The surface covered by this binder was a patch of β-strands, rich in small and nonpolar side chains and bordered by loops and helices that carried lysines and aromatic residues. It belonged to our target, a bacterial protein of the bifunctional nuclease family.

The target had this sequence: MSNEAAIEMFVAGLVLDPNTQAPVVVLKDEGGTVHIPIWIGIAEATSIASAIKQLPMARPLTHDLMYDIFQQMSVKVERVVVTELKDSTYYAELILSIGDRAVILDSRPSDAIAVALRASAPIFVAEKVIEQAKASFSVVPQEGAASSSQGQSGAASDASDTQDEQQDFKQIDKDKWREILDKLDPDDFKFKM

We began with a minibinder of 63 residues, two helices joined by a loop: QSLEELMRRMMELSQRIFNKIMDAMKNGMDEETAKEIDRMFEELEDLEDEFYEKFYEYAKENQ

Modelled complex:
């Protein structure tokens, strides 16, 4: 830990993986030439988005409460380190200080990032994780093995030529649009003037 | 522009950003591609801001 090189990275944004429709938080280095995609859950993506956009929430999200607890107990969030990529799973540490004592918590990257954004704490990724991620994503499945045409229910198997993109978006948009809106409960947001 | 239309545009742009990042990770990231990805994220951020503003207007109707 103490001697492993790590690079400070920043949240570039949140996107959706078009094959799985899973949310992905993208980290980038300061130069913008290194990107690390991390697949996360919808609740965690909502929390990260809330912090980025400073959305007024009617009730605190879990990560808001965590940060409030840290502040009330005089715990400083020092940094997050994404320390390992093992079996397609990212691992992170949330480094805290209480007075002069350091506390290191094992954490999912999504939770650690959500807290770090609220605390304005820096996020680091170990260089070994960056190299492991590059190796993992530089191997492209063959087109014949691209099971995306067979595996996902949202795929438009009957799409025609120029209309297939529009048909795909219409069907995907309707299903995903309703799913997203159903998960965005209006009671979770405050009104603003 | 409706919430549905904004959502559709956000999803389309999101997919293009994801695909561009994955392609760049496979084939190498150059400076011009990195700047384009930054610009696409800025555009997505603008769409998201517009979406949330209209969503708050929609939410007022539930009072």
């Amino acid at each position: 830990m103490s001697n492993e090189a790590a690079i400070e990275m920043f949240v570039a944004g949140l996107v959706l993986d078009p094959n799985t429709q899973a949310p992905v938080v993208v980290l980038k280095d300061e130069g913008g030439t290194v990107h690390i995609p991390i697949w996360i859950g919808i609740a965690e993506a909502t929390s990260i988005a809330s912090a980025i956009k400073q959305l007024p929430m009617a009730r605190p999200l879990t990560h808001d409460l965590m940060y409030d607890i840290f502040q009330q107990m005089s715990v400083k969030v020092e940094r997050v380190v994404v320390t390992e990529l093992k079996d397609s799973t990212y691992y992170a540490e949330l480094i805290l200080s209480i007075g002069d004592r350091a506390v290191i918590l094992d954490s999912r990257p999504s939770d650690a990032i959500a807290v770090a954004l609220r605390a304005s704490a820096p996020i680091f990724v170990a260089e070994k994780v960056i190299e492991q991620a590059k190796a993992s994503f530089s191997v492209v499945p063959q087109e014949g093995a691209a099971s995306s045409s067979q595996g996902q229910s949202g795929a438009a198997s009957d799409a025609s030529d120029t209309q297939d993109e529009q048909q795909d978006f219409k069907q995907i948009d309707k299903d995903k649009w309703r799913e997203i809106l159903d998960k965005l409960d209006p009671d979770d947001f405050k009104f603003k003037m | 522009q409706s919430l549905e239309e904004l959502m559709r545009r956000m999803m389309e742009l999101s997919q293009r950003i994801f695909n561009k990042i994955m392609d760049a990770m496979k084939n190498g990231m150059d400076e011009e591609t990195a700047k384009e990805i930054d610009r696409m994220f800025e555009e997505l951020e603008d769409l998201e801001d517009e979406f949330y503003e209209k969503f708050y207007e929609y939410a007022k109707e539930n009072q």

Nothing here was measured at the bench; both the structures and the effects on binding were computed. Each mutant was built on, and compared with, the best design so far, which I'll call the template.

We first tried Phe41→Pro with Ala59→Pro, and predicted binding dropped sharply. Phe41, in the binder's second helix, had lain against the target's Ala12, Gly13, Val15 and Val26, while Ala59, near that helix's end, had only grazed the target. The mutant could not be placed reliably. Proline lacks the backbone hydrogen that a helix needs, so a damaged helix, the missing ring or both could have been responsible.

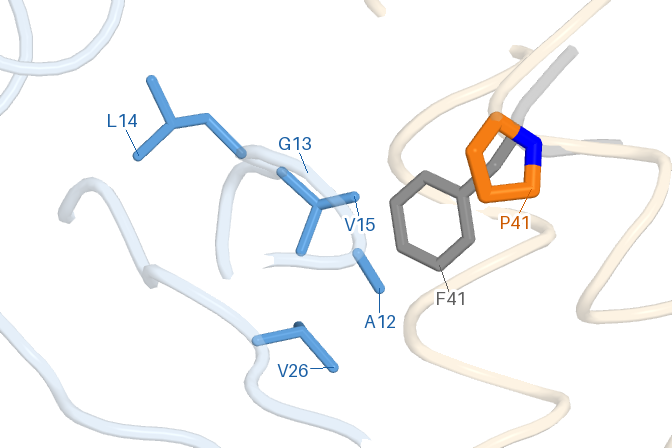
Phe41→Pro is overlaid on the template's pose near the target's Ala12, Gly13, Val15 and Val26, with the old side chain gray, the new one orange and target residues blue. Throughout, dashed lines are the polar contacts of just the one model drawn; the text counts only contacts that most of the models share.

Once Gln15→Tyr, Met25→Ile and Met29→Trp were introduced, the modelled interaction weakened. In the first helix, Tyr15 kept the target's Pro18 but exchanged Phe169 for Leu16 and a hydrogen bond to Gln21. Ile25 and the loop residue Trp29 kept their predecessors' partners, while the binder's Glu45 lost a backbone hydrogen bond to the target's Lys53. Two bulky new rings may have been hard to accommodate, but no single mutation could be blamed.

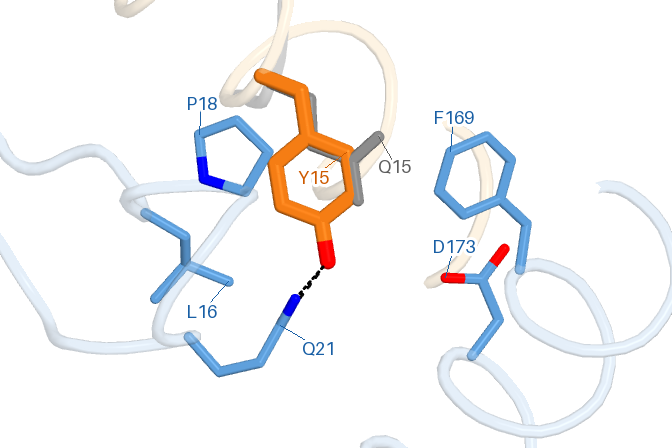
Gln15→Tyr is shown with the target's Leu16, Pro18, Gln21 and Phe169.

Arg8→Lys came out as neutral for predicted affinity. Neither side chain made lasting contact with the target from this spot in the first helix, and the swap preserved the positive charge.

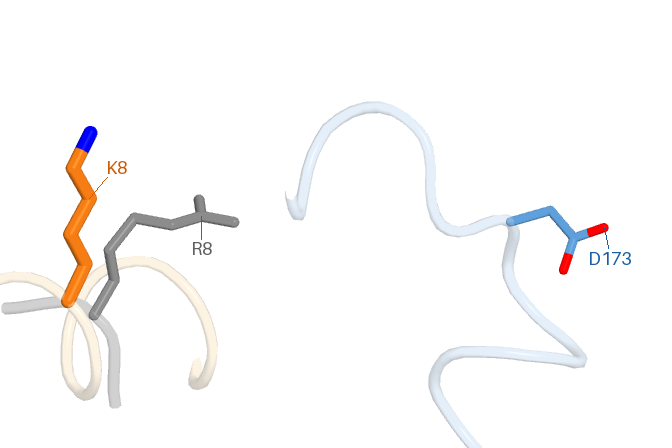
Arg8→Lys is shown with the target's Asp173.

For Phe41→Met, computed affinity went far down. Methionine still touched the target's Ala12, Gly13 and Val15, but no longer Val26. The binder's Ile21 and Met29 also lost contact with the target's His35 and Thr33, respectively. Glycine leaves room on a strand's surface, and a broad, rigid ring probably filled it better than a flexible chain did.

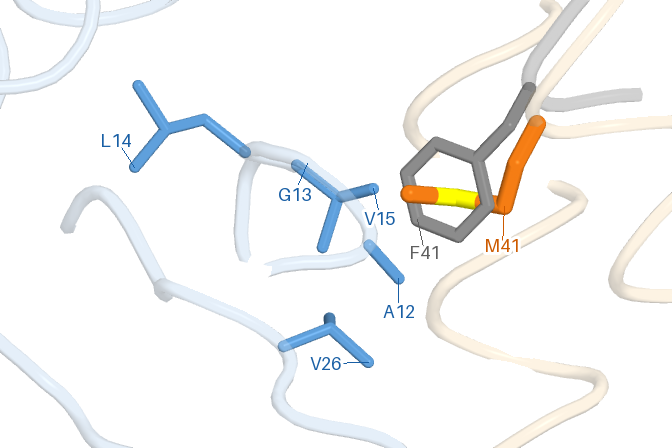
Phe41→Met appears beside the target's Ala12, Gly13, Val15 and Val26.

Glu4→Asp, Arg8→Tyr and Ile17→Gln, applied together to the first helix, yielded a binder predicted to be looser. Position 4 traded packing against the target's Trp177 for a salt bridge to Arg178, and Tyr8 only brushed Trp177. Gln17 still met the target's Val15, but with a polar side chain where a hydrocarbon had been. That mismatch was a plausible cost, though it was never tested alone.

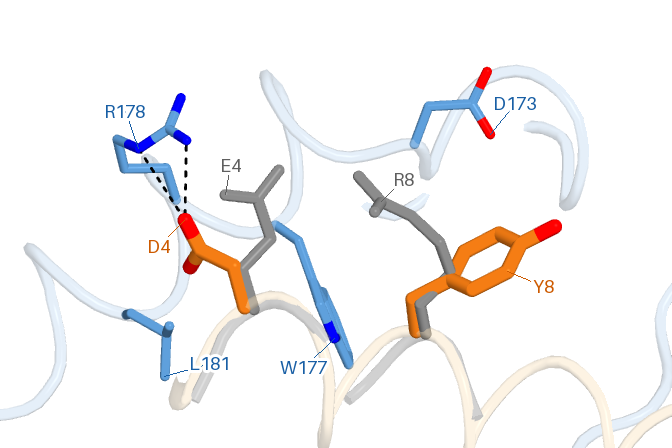
Glu4→Asp and Arg8→Tyr appear with the target's Asp173, Trp177, Arg178 and Leu181.

Where Ala34→Leu was made, expected affinity slipped. Alanine, early in the second helix, had hardly reached the target's Gly32. Leucine pressed against both Gly32 and Thr33, but the binder's Met29 lost Thr33, and its Glu12 lost the target's Phe169. The added contact seemed to come at the expense of existing ones.

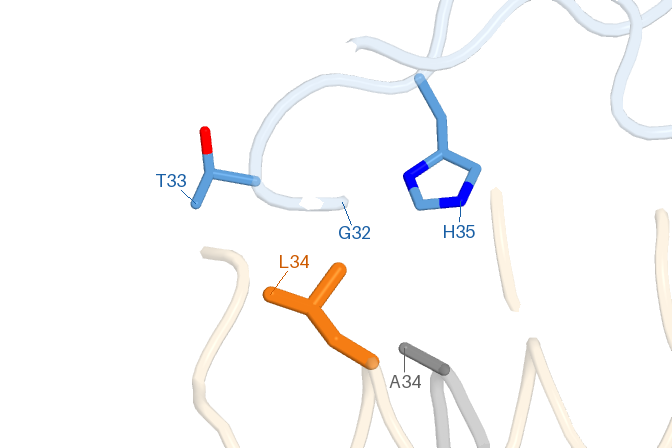
Ala34→Leu is drawn with the target's Gly32, Thr33 and His35.

We tried Ala34→Arg, and modelled binding held steady. Arginine rested on the target's Gly32, and the binder's Met29 kept Thr33 while losing His35. Size alone therefore could not explain the leucine result. Perhaps a flexible chain with a water-loving tip was easier to fit beside this target loop.

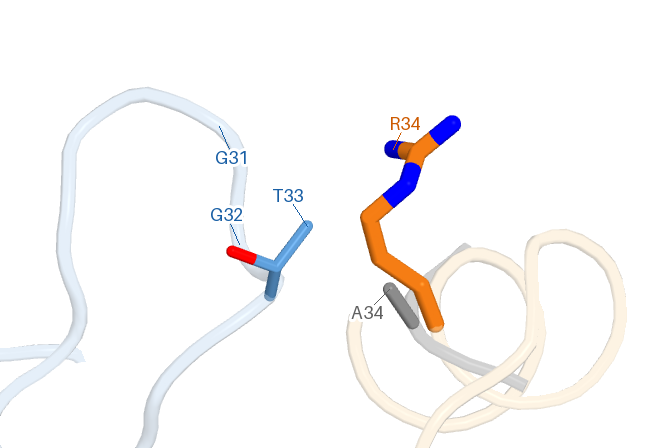
Ala34→Arg is drawn with the target's Gly31, Gly32 and Thr33.

Once Leu3→Phe and Phe18→Val were introduced, the predicted interaction weakened greatly, and no dependable binding arrangement emerged. Both lay in the first helix. Leu3 had had no steady partner, whereas Phe18 had spanned the target's Val15, Asp17, Pro18, Val24 and Trp39. Valine is too short to cover so much surface, which made it the likelier culprit.

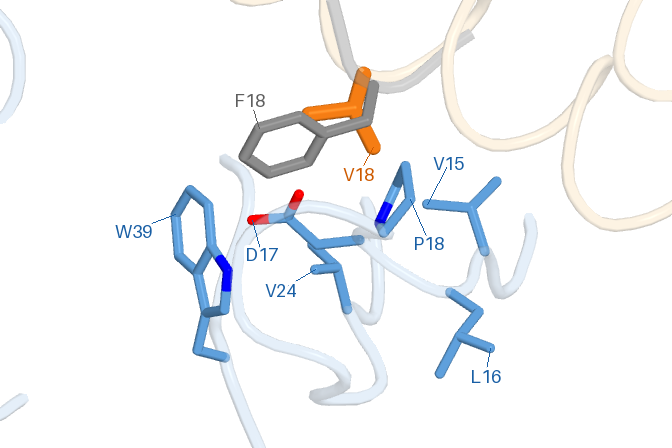
Phe18→Val is shown among the target's Val15, Asp17, Pro18, Val24 and Trp39.

Asp49→Glu with Tyr56→Asn, both in the second helix, came out as reducing computed affinity. Glutamate kept the charge but lost the salt bridge to the target's Lys53, which also lost contacts with the binder's Glu45 and Glu48. Tyr56 had nestled against the target's Pro56 and Phe189, while the smaller asparagine merely skimmed the region around Phe189. Either loss could have mattered.

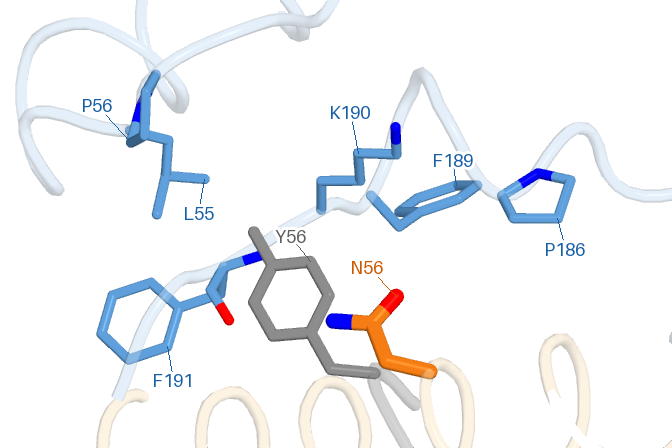
Tyr56→Asn is shown with the target's Pro56, Pro186, Phe189 and Phe191.

For Gln15→Glu with Phe51→Tyr, predicted affinity went up, and this mutant replaced the starting design as the template. Glu15 kept the target's Pro18 but lost Phe169. In the second helix, Phe51 had touched the target's Leu184, yet Tyr51 had no steady partner. The binder shifted, and its Tyr52 gained contact with the target's Lys53. These contacts did not readily explain the gain.

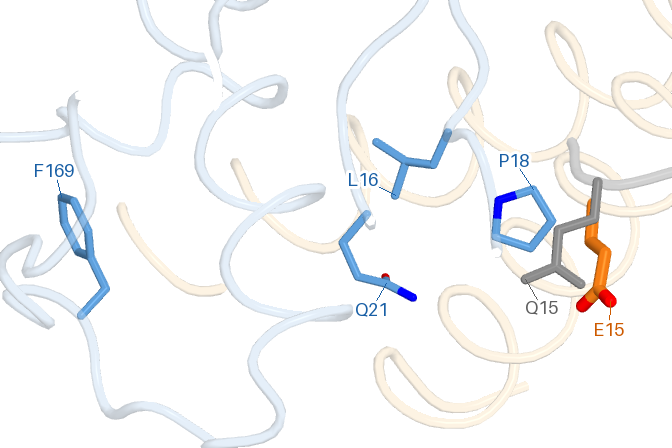
Gln15→Glu appears with the target's Leu16, Pro18, Gln21 and Phe169.

Met7→Leu, applied to the new template, yielded a binder predicted to be about equivalent, so it was not kept. Methionine, early in the first helix, had been grazing the target's Arg178 and Leu181. Leucine settled against Lys174 and Trp177 as the pose moved, suggesting that this target helix accepted either nonpolar side chain.

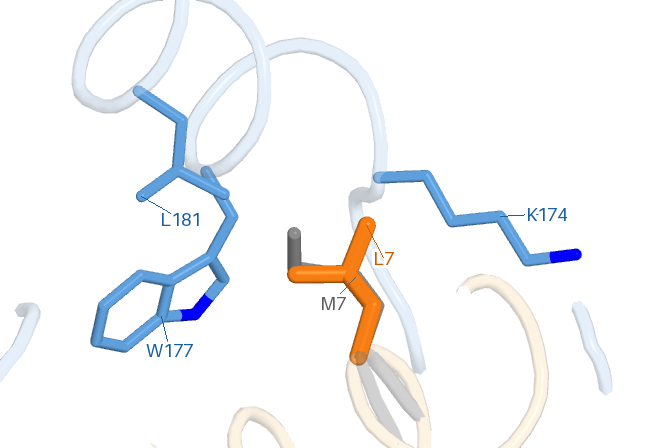
Met7→Leu appears with the target's Lys174, Trp177 and Leu181, the old binder overlaid on the new pose.

Where Glu15→Ala, Ile17→Leu and Ile21→Thr were made, all in the first helix, modelled affinity fell. Ala15 and Leu17 still met the target's Pro18 and Val15, respectively, although the binder moved. Ile21 had bridged the target's Val26 and His35, and threonine kept only His35. Poorer nonpolar coverage of the strands was one reasonable explanation.

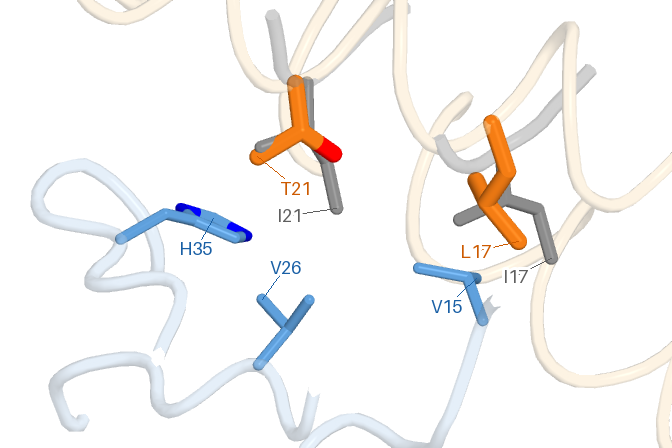
Ile21→Thr and Ile17→Leu are drawn with the target's Val15, Val26 and His35.

We tried Glu4→Leu, and predicted binding stayed level. Glutamate had only brushed the target's Arg178 in this template, and leucine found no regular partner. This end of the helix apparently contributed little.

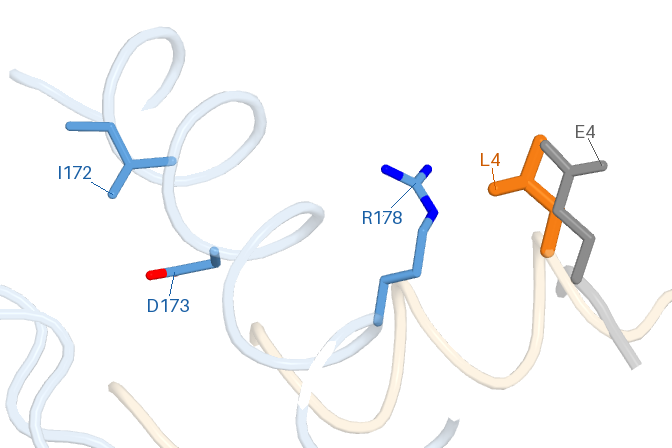
Glu4→Leu is drawn with the target's Ile172, Asp173 and Arg178.

Once Phe41→Tyr was introduced, the computed interaction weakened. The ring stayed on the target's Ala12 and Gly13 but left Val15 and Val26. The binder shifted, and a new salt bridge from its Glu15 to the target's Lys170 did not make up the difference. The added hydroxyl was presumably hard to accommodate on this nonpolar patch.

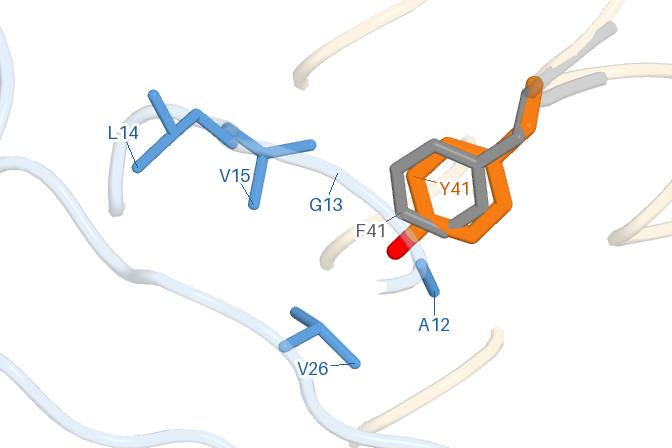
Phe41→Tyr is shown beside the target's Ala12, Gly13, Val15 and Val26.

Met25→Ile, Lys26→Arg and Tyr52→Leu together came out as enhancing predicted affinity, and all three entered the template. Late in the first helix, Ile25 kept the target's Pro37 and Phe137. Arg26 formed a hydrogen bond to the backbone of Phe137, a residue that lysine had scarcely reached. In the second helix, Leu52 kept the target's Leu55 but released Lys53 as the pose changed. Arginine's long reach may have helped anchor the helix end, though the credit belonged to the set.

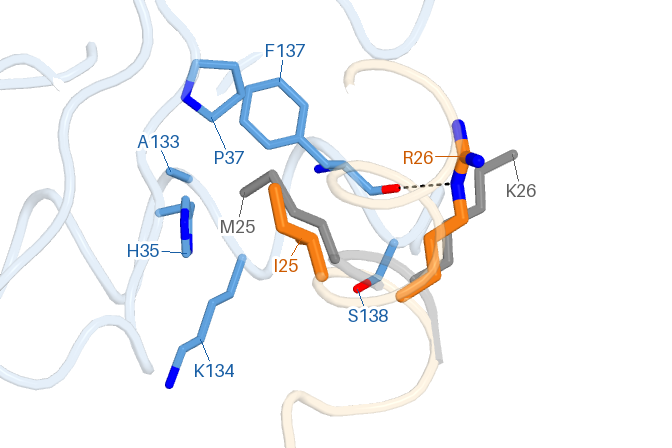
Met25→Ile and Lys26→Arg are shown with the target's Pro37, Phe137 and Ser138.

For Ile21→Arg with Asp49→Glu, expected affinity went steeply down, and the binder's position became uncertain. Ile21 had covered the target's Val26 and His35, and Asp49 had paired with its Lys53. Burying a charge against the strands was probably the larger problem, since Asp49→Glu had appeared earlier in a mutant with a milder loss.

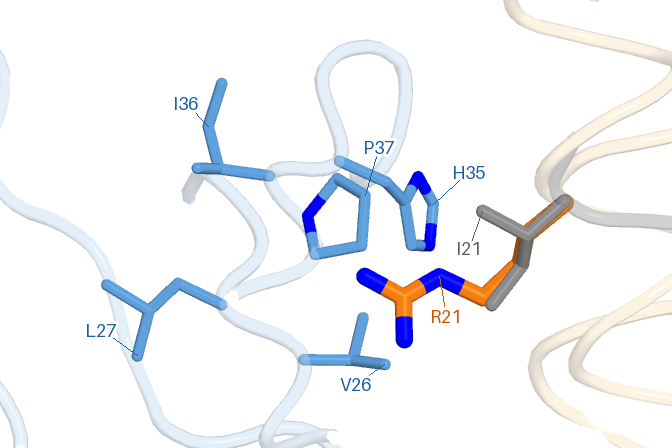
Ile21→Arg is overlaid on the template's pose near the target's Val26, His35 and Pro37.

Phe18→Leu, Asn19→Val and Leu52→Asn, applied together, yielded a far looser binder in the prediction, with no trustworthy placement. Asn19 had only grazed the target's Pro18. The other mutations removed the ring lying between the target's Val15 and Trp39 and gave its Leu55 a polar neighbour. Leucine, like valine, may have been too small at position 18, but again the change did not come alone.

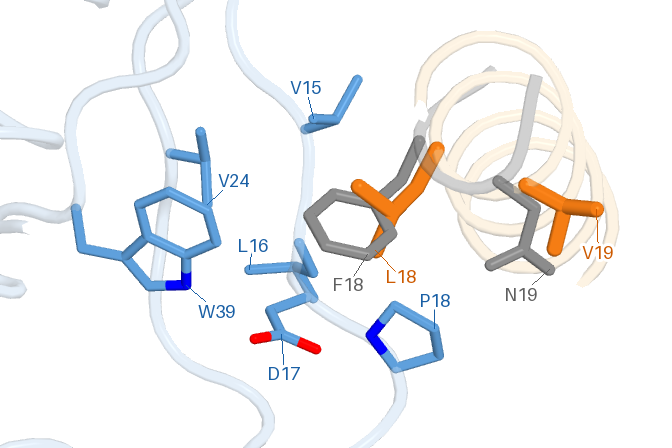
Phe18→Leu and Asn19→Val are overlaid on the template's pose near the target's Val15, Pro18, Val24 and Trp39.

Where Glu48→Gln was made, predicted affinity climbed, and the mutation was kept. Glutamate, in the second helix, had packed against the target's Lys53 and formed a salt bridge with it. Glutamine retained the packing and made a hydrogen bond instead. With the binder's Glu45 and Asp49 nearby, a neutral amide may have eased the crowding of negative charges while still holding the lysine.

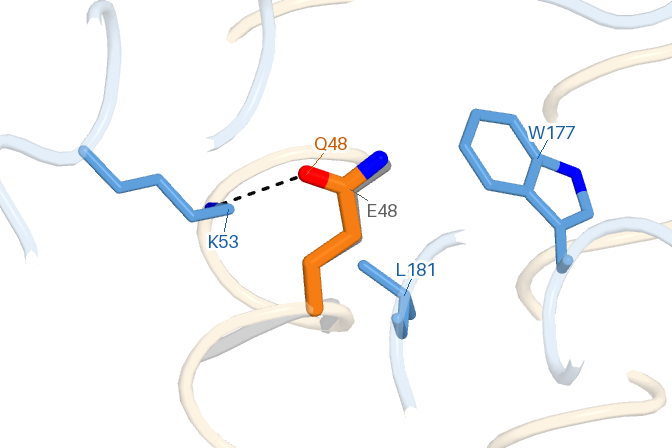
Glu48→Gln appears with the target's Lys53, Trp177 and Leu181, the old binder overlaid on the new pose.

That mutant was the best design overall, with a confidently modelled interface and predicted binding far better than at the start. It carried Gln15→Glu, Met25→Ile, Lys26→Arg, Glu48→Gln, Phe51→Tyr and Tyr52→Leu.

Its sequence was: QSLEELMRRMMELSERIFNKIMDAIRNGMDEETAKEIDRMFEELEDLQDEYLEKFYEYAKENQ

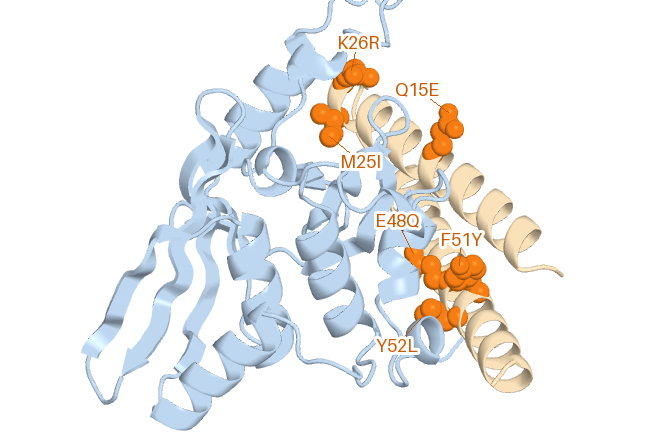
The whole final complex is shown with the target pale blue, the binder pale orange and the side chains that differ from the start as orange spheres.

So what did this target want from a binder? Above all, the predictions favored nonpolar cover for its strands. The clearest case was the binder's Phe41, over the target's Ala12, Gly13, Val15 and Val26, where neither methionine nor tyrosine served as well. Combined mutations also pointed to the ring of Phe18 against the target's Pro18 and Trp39, and to Ile21 against its Val26 and His35.

Around that core, the predictions favored a neutral Gln48 beside an acidic Asp49, both engaging the target's Lys53. They favored Ile25 and Arg26 at the target's Phe137 as a set with the nonpolar Leu52, and Glu15 as a pair with Tyr51. In the final complex, Tyr51 and Leu52 both lay against the target's Leu181. Binder positions 4, 7 and 8 tolerated the single mutations tried, without predicted gain. The changes to avoid, by these predictions, were prolines in the second helix, leucine at position 34, and smaller, polar or charged replacements at positions 18, 21 and 41.